Designing a minibinder against a secoisolariciresinol dehydrogenase-like protein

The surface this binder covers is largely hydrophobic, made of helix faces and neighboring strands, with charged side chains around its edges. It belongs to a secoisolariciresinol dehydrogenase-like protein from Pentapetalae, and the sequence may represent just one domain. The binder has 92 residues and three helices.

Target sequence: MAATAQVLTSITRRLEGKVALITGAASGIEECTAKLFSQNGAKVVIADVQDELGLSVVEAIGPINSTYVHYDVTNEDDVKNAVDKTISI

Starting binder: GPNLPPLPLPAGELRNRLIDDARHAEMILETFEEYGNPEFEKVYEKMVDANADFIEEYRKVPEEERFELFKEFREEMRDIMKEMREVAEAAQ

This is the structural model for those sequences.
């Protein structure tokens, strides 16, 4: 029910002031999670190797509440950069 | 769908994966919109807590342990995402 969903989203702005790092968020369930987190008040860091798709997720969420970082899970510098970005927001 | 790998998958196999990904995304959205299904809310809270706990621990552990801590976080998130899929499927 659309009205119920809207009410729950408003009531559950429990992520206001929170920041979440979501890896793999350029696609799939992780993309869906990033959007749900932002709908509940969170800022989200979209971490992926698929730069164009990740930037499109930022465009969909809005640049005030999301940012994209290039992230290869095997690259320790990418991991550090993604986490440092999350902490800095 | 949003989980499409790069080619080369056979065309029929790629089409099936697109349908499966779209179906799962739709099921998750429908479960959330239903009224905040209690099982979905529990999984959602696990994700919030996992993220917060990871950030807190990342700052506390020595730098040489941070990559291993991150790998543990990824495994935890993978398990939580699997649980989310299962809750959404059960709600259908």
């Amino acid at each position: 029910m659309a009205a119920t969903a809207q009410v729950l989203t408003s009531i559950t702005r429990r992520l206001e002031g929170k920041v979440a790092l979501i890896t793999g968020a350029a696609s799939g369930i992780e993309e869906c999670t990033a959007k749900l987190f932002s709908q509940n008040g969170a800022k989200v860091v979209i971490a992926d190797v698929q730069d164009e798709l990740g930037l499109s997720v930022v465009e969909a969420i809005g640049p005030i509440n999301s940012t994209y970082v290039h992230y290869d899970v095997t690259n320790e510098d990418d991991v550090k950069n993604a986490v440092d970005k999350t902490i800095s927001i | 769908g949003p989980n499409l790998p790069p080619l080369p998958l056979p065309a029929g196999e790629l089409r099936n994966r697109l349908i499966d990904d779209a179906r799962h995304a739709e099921m998750i959205l429908e479960t959330f919109e239903e009224y905040g299904n209690p099982e979905f809310e529990k999984v959602y809270e696990k994700m919030v807590d996992a993220n917060a706990d990871f950030i807190e621990e990342y700052r506390k552990v020595p730098e040489e342990e941070r990559f291993e801590l991150f790998k543990e976080f990824r495994e935890e998130m993978r398990d939580i995402m699997k649980e989310m899929r299962e809750v959404a499927e059960a709600a259908q």

All structures and outcomes here come from computational predictions of the interface, and none is measured. Each step alters the best design so far and is compared with it, and its changes are carried forward only where stated. Changed residues are always the binder's.

1. Binder F70, in the third helix, rests against target Y71 and V79. How does F70M alter the interaction? Result: The predicted interaction is diminished. The binder no longer has a reliable placement. Methionine is hydrophobic but flexible, and probably cannot replace the broad, rigid face of the ring.

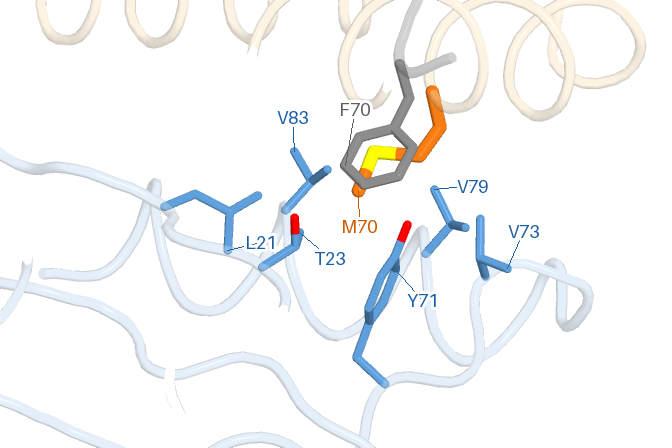
F70M near target Y71, V79 and V83, with the old side chain gray, the new one orange and target residues blue. Each close-up shows one of several predicted models, with close polar atoms joined by dashes; only those that persist from model to model count as bonds in the text.

2. Binder E33, in the first helix, only grazes target M1. Will E33V let the binder engage more strongly? Result: No, less strongly, by prediction. The pose becomes uncertain, which so faint a contact does not explain. Valine's poor fit to helices may contribute.

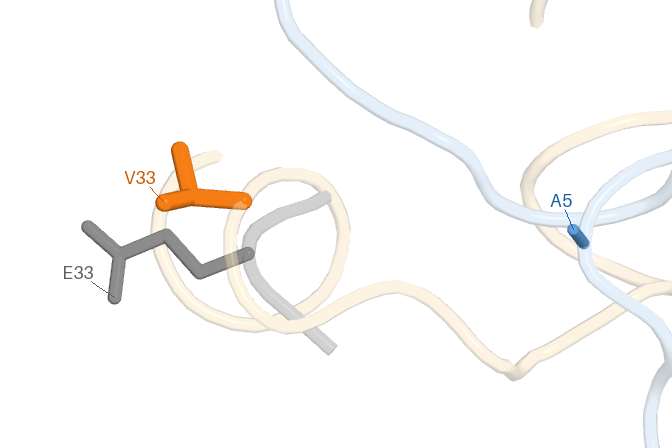
E33V near target A5.

3. Binder Y44, in the second helix, touches target L15, L36 and F37 and hydrogen-bonds to N40, while binder R85 brushes target I29. What's the likely effect of Y44W/R85N? Result: Likely no real change in binding. The pose shifts, W44 meets the same partners without the hydrogen bond, and N85 makes no lasting contact. That bond seems dispensable.

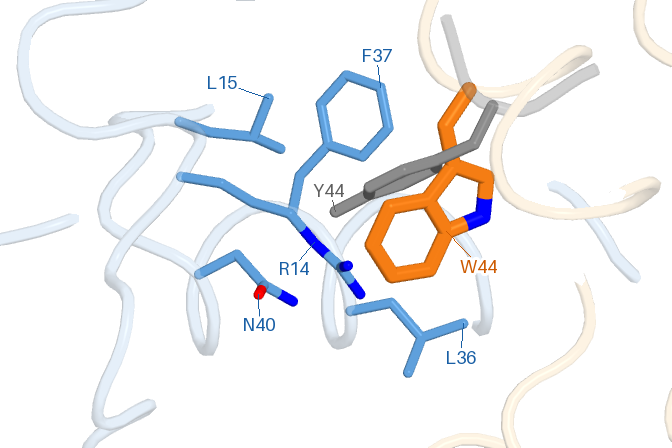
Y44W among target L15, L36, F37 and N40.

4. In the second helix, binder I55 lies against target T86 and I87, and binder Y58 against target V83. How does I55L/Y58W alter the interaction? Result: The predicted interaction is enhanced, and both changes are kept. L55 holds only T86, while W58 spans V79, K80 and V83, and binder Y35 gains target L8. The larger ring may cover more of the target helix, or leucine may suit the binder's helix better; the pair leaves the credit open.

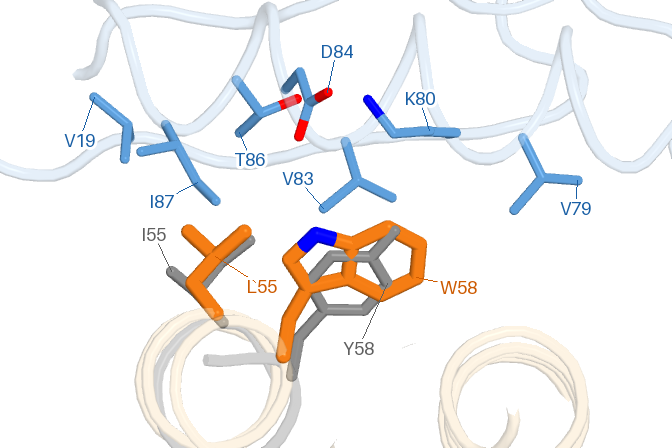
I55L/Y58W beside target V79, K80, V83, T86 and I87.

5. Binder N3, in the opening loop, touches target D72 and V73. Will N3F let the binder engage more strongly? Result: No, about as strongly in the model. F3 finds no stable partner, while binder F40 gains target L36 and binder Y44 loses target R14. The loop's contacts probably contribute little.

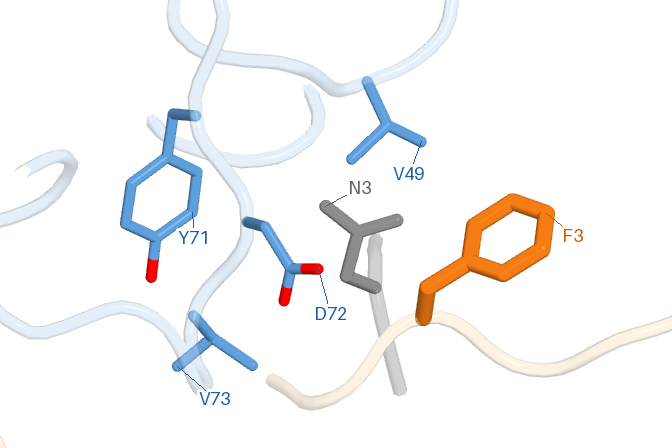
N3F near target D72 and V73.

6. Binder F54 touches target V83, and binder F70 sits against target Y71, V79 and V83. What's the likely effect of F54E/F70V? Result: Likely a large loss in binding. No dependable pose emerges. Glutamate brings a charge to a greasy patch and valine fills much less space than phenylalanine, so either could be responsible.

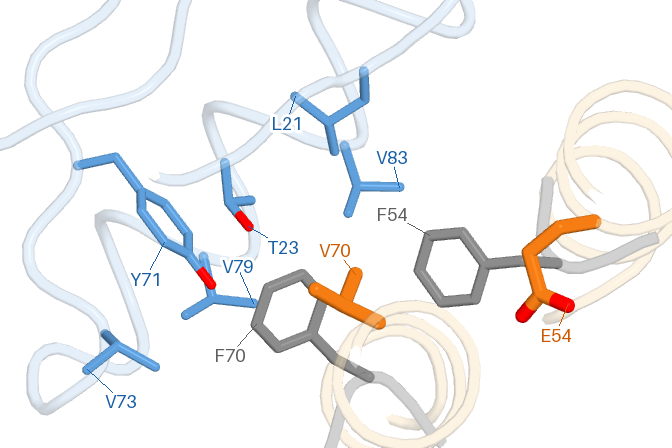
F54E/F70V near target L21, Y71, V79 and V83.

7. Binder M47, in the second helix, touches target T33 and F37. How does M47I alter the interaction? Result: The modelled interaction is enhanced, and I47 is kept. It touches only F37, and binder F73 now reaches target L21. A shorter, stiffer side chain may let the surrounding surfaces settle together, even though it has fewer partners itself.

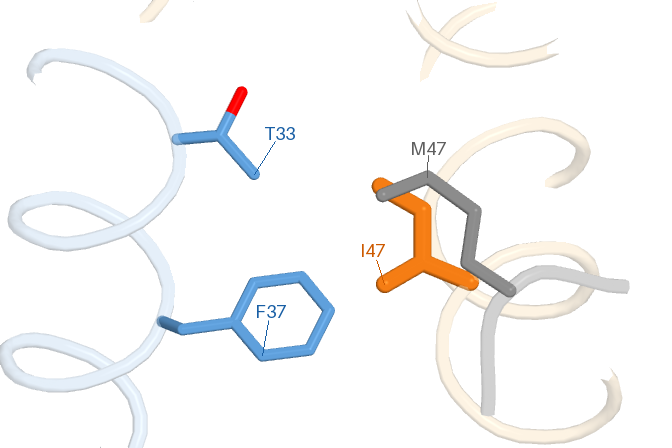
M47I beside target T33 and F37.

8. Binder G1, at the tip of the chain, has no lasting target contact. Will G1S let the binder engage more strongly? Result: No, the prediction is about the same. Serine also stays free, as expected of a loose terminus. Binder D21 picks up target G28 to no evident benefit.

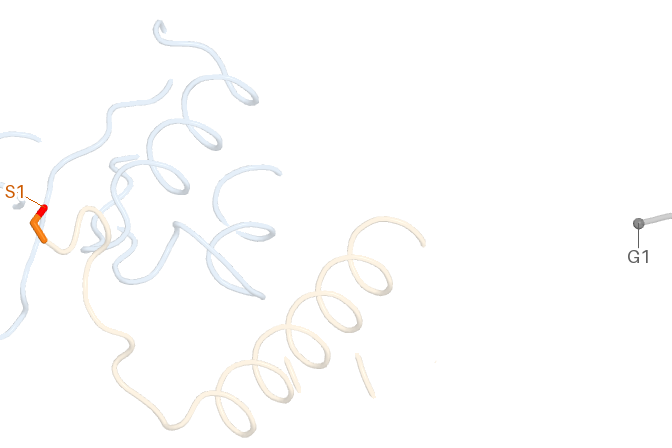
G1S, with the old binder laid onto the new pose and no target residue near enough to draw.

9. Binder E30 makes no stable contact, while binder W58 lies on target K80 and V83. What's the likely effect of E30R/W58Y? Result: Likely no real change in binding. R30 stays unengaged, Y58 touches V83 and I87, and binder E33 forms a salt bridge with target R14. This cautions against crediting step 4 to tryptophan alone.

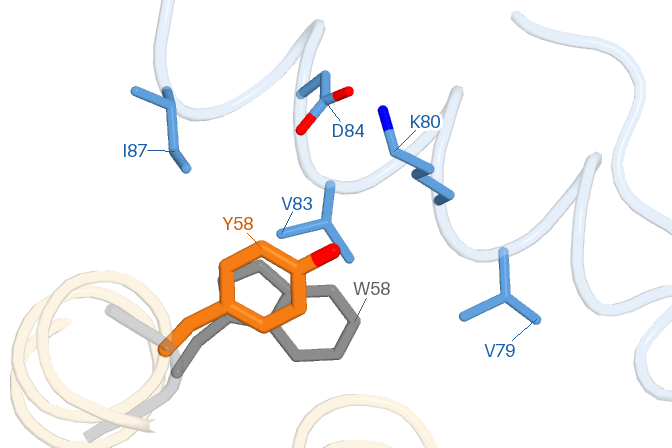
W58Y beside target K80, V83 and I87.

10. Binder E45 forms a salt bridge with target R14, and binder E63 has no regular partner. How does E45D/E63R alter the interaction? Result: It leaves the predicted interaction essentially unaltered. The shorter aspartate still pairs with R14, whose long side chain can presumably adjust, and R63 stays off the target.

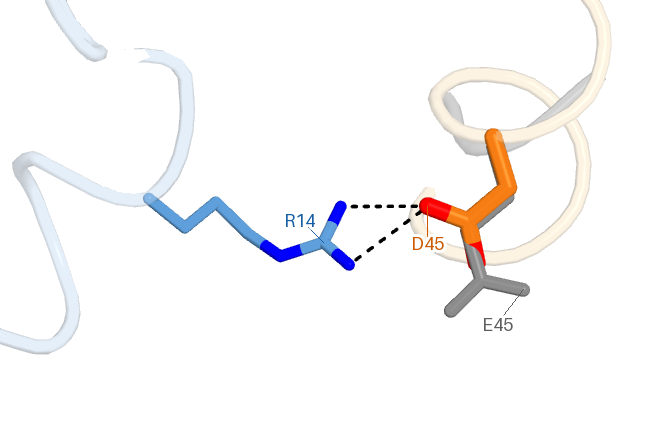
E45D beside target R14.

11. Binder E30 has no lasting contact, and binder I47 rests on target F37. Will E30K/I47M let the binder engage more strongly? Result: No, much less strongly, by prediction. K30 touches nothing consistently, and M47 again meets T33 and F37. Undoing step 7 is the likelier cause, since a positive charge at 30 was tolerated in step 9, but lysine may share the blame.

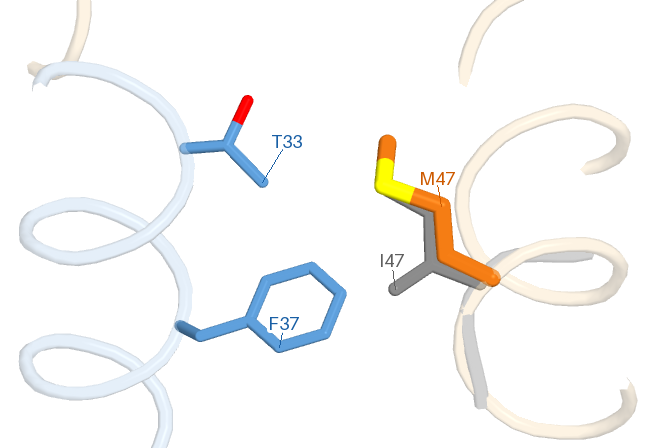
I47M beside target T33 and F37.

12. Binder R85, late in the third helix, skims target I29. What's the likely effect of R85Y? Result: Likely no real change in binding. Y85 sits more fully on I29, binder E33 gains target L36, and binder Y44 loses target L15. Extra packing at this edge appears to add little.

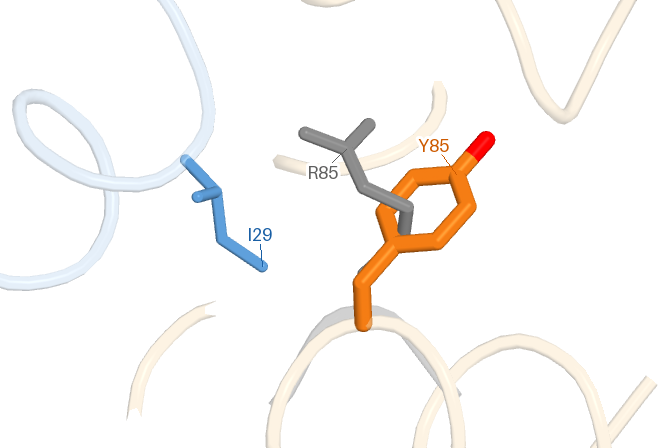
R85Y beside target I29.

13. Binder Y44 touches target R14, L15, L36 and F37 and hydrogen-bonds to N40; binder W58 touches target K80 and V83. How does Y44W/W58V alter the interaction? Result: The computed interaction is about the same. W44 gives up L36 and the hydrogen bond, and V58 touches only I87. Nearby, binder L55 gains target V19, and binder R59 hydrogen-bonds to the backbone of I87. Such adjustments may make up for the missing ring.

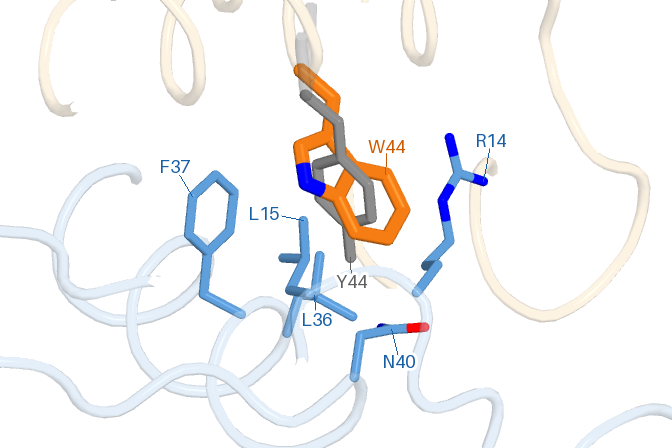
Y44W among target R14, L15, L36, F37 and N40.

14. Binder F54 touches target V83, and binder M81, in the third helix, lies against target E30 and T33. Will F54L/M81K let the binder engage more strongly? Result: Yes, more strongly in the model, and both changes are kept. L54 only brushes L21 and V83, while K81 lies along I29 and forms a salt bridge with target E30. Binder H24 gains target I29, L55 regains I87, and W58 hydrogen-bonds to D84, though binder F73 loses L21. The charge pair is an appealing explanation, but the smaller leucine could also let its neighbors seat better.

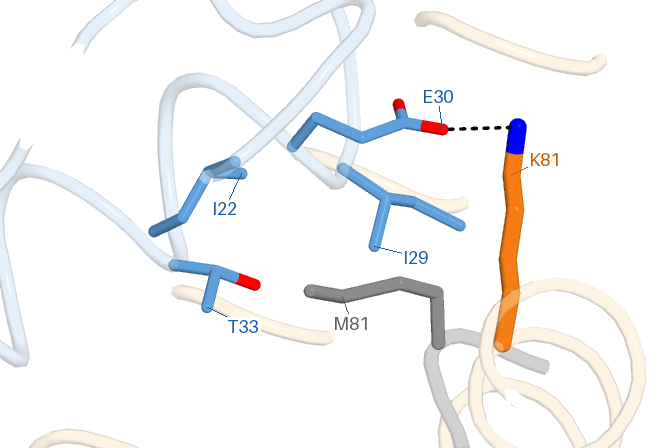
M81K near target I29, E30 and T33.

15. Binder A52, in the second helix, has no consistent target partner. What's the likely effect of A52E? Result: Likely no real change in binding. E52 forms a salt bridge with target K18 and binder I28 gains target C32, but binder D21 comes close to the like-charged target E30. That repulsion may offset the gain, or an exposed salt bridge may simply be worth little in water.

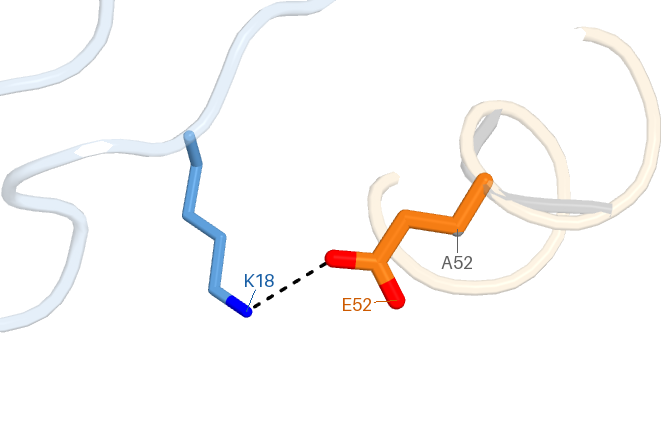
A52E beside target K18.

16. Binder A22, in the first helix, makes no lasting contact, and binder R74 lies against target V73. How does A22P/R74Y alter the interaction? Result: The predicted interaction is greatly diminished. The binder cannot be placed with confidence. Proline lacks the backbone hydrogen a helix needs and may disturb the fold, though tyrosine at 74 cannot be cleared.

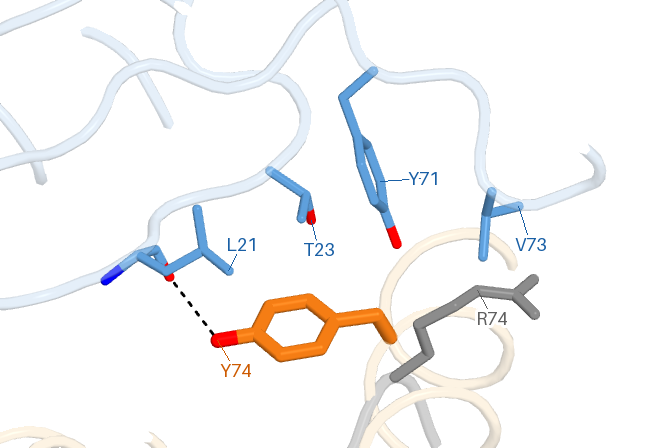
R74Y near target L21, T23, Y71 and V73.

17. Binder G1 is free of the target, and binder L29, in the first helix, touches target C32. Will G1S/L29V let the binder engage more strongly? Result: No, about as strongly, by prediction. S1 stays free and V29 still reaches C32, so a smaller hydrophobic side chain seems sufficient.

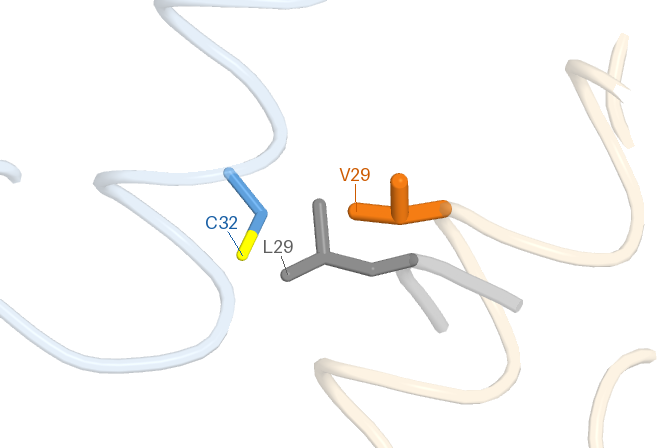
L29V beside target C32.

18. Binder Y44 rests on target L36 and F37, and binder R85 on target I29. What's the likely effect of Y44L/R85Y? Result: Likely no real change in binding. L44 just grazes F37 and Y85 keeps I29, while binder H24 loses I29 and binder L55 loses I87. With R85Y neutral in step 12, position 44 appears not to need a ring.

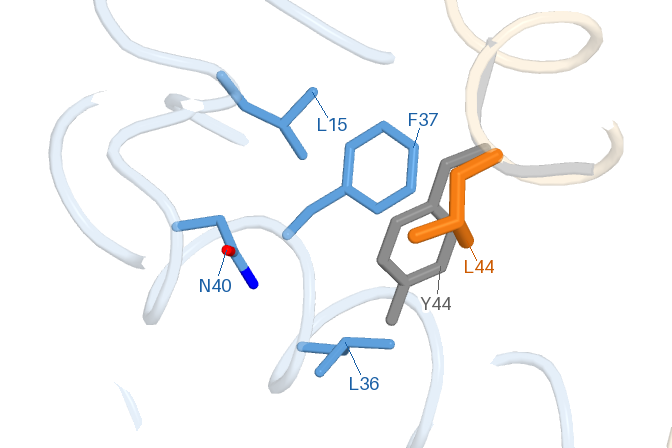
Y44L near target L36 and F37.

19. Binder F70 is nestled among target L21, Y71, V79 and V83. How does F70L alter the interaction? Result: The modelled interaction is greatly diminished. The pose is again unreliable. Like methionine in step 1, leucine is hydrophobic without being aromatic, which suggests that this site needs the ring's size and flat shape.

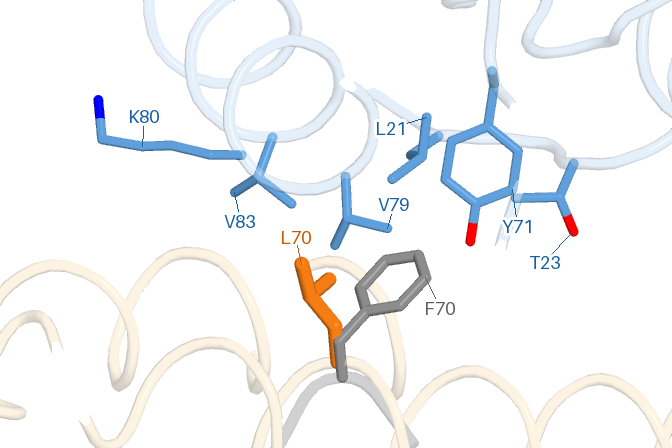
F70L among target L21, Y71, V79 and V83.

The best design overall comes from step 14 and carries M47I/F54L/I55L/Y58W/M81K. It is predicted to bind far better than the starting design, with a confidently modelled interface.

Final binder: GPNLPPLPLPAGELRNRLIDDARHAEMILETFEEYGNPEFEKVYEKIVDANADLLEEWRKVPEEERFELFKEFREEMRDIKKEMREVAEAAQ

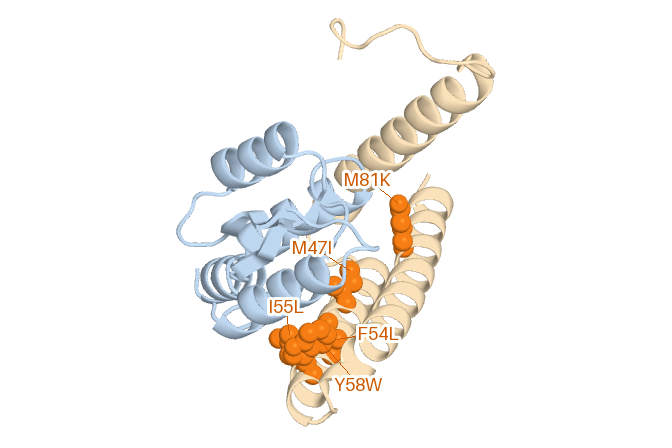
The whole final complex, with the target pale blue, the binder pale orange and the side chains that differ from the start as orange spheres.

What, then, does this target want? The predictions favor phenylalanine at binder position 70, against target L21, Y71, V79 and V83, and isoleucine over methionine at 47, against target F37. They also favor two pairs whose members were not assessed singly: L55 with W58 along the target helix from V79 to I87, and L54 with K81, the lysine opposite target E30. Position 58 nevertheless tolerates tyrosine or valine alongside other changes.

Binder F32 and F40 on target L36, F67 on target E76 and V79, N51 hydrogen-bonded to the backbone of target L21, and E41 paired with target R14 also line the modelled interface, but were never varied. Positions 1, 3, 29, 44 and 85 accept the alternatives tried, and a new salt bridge from 52 brings no predicted gain.

Above all, the predictions argue against a non-aromatic residue at 70. They also disfavor valine at 33 and, less certainly because other changes came with them, a negative charge at 54, proline at 22 and tyrosine at 74.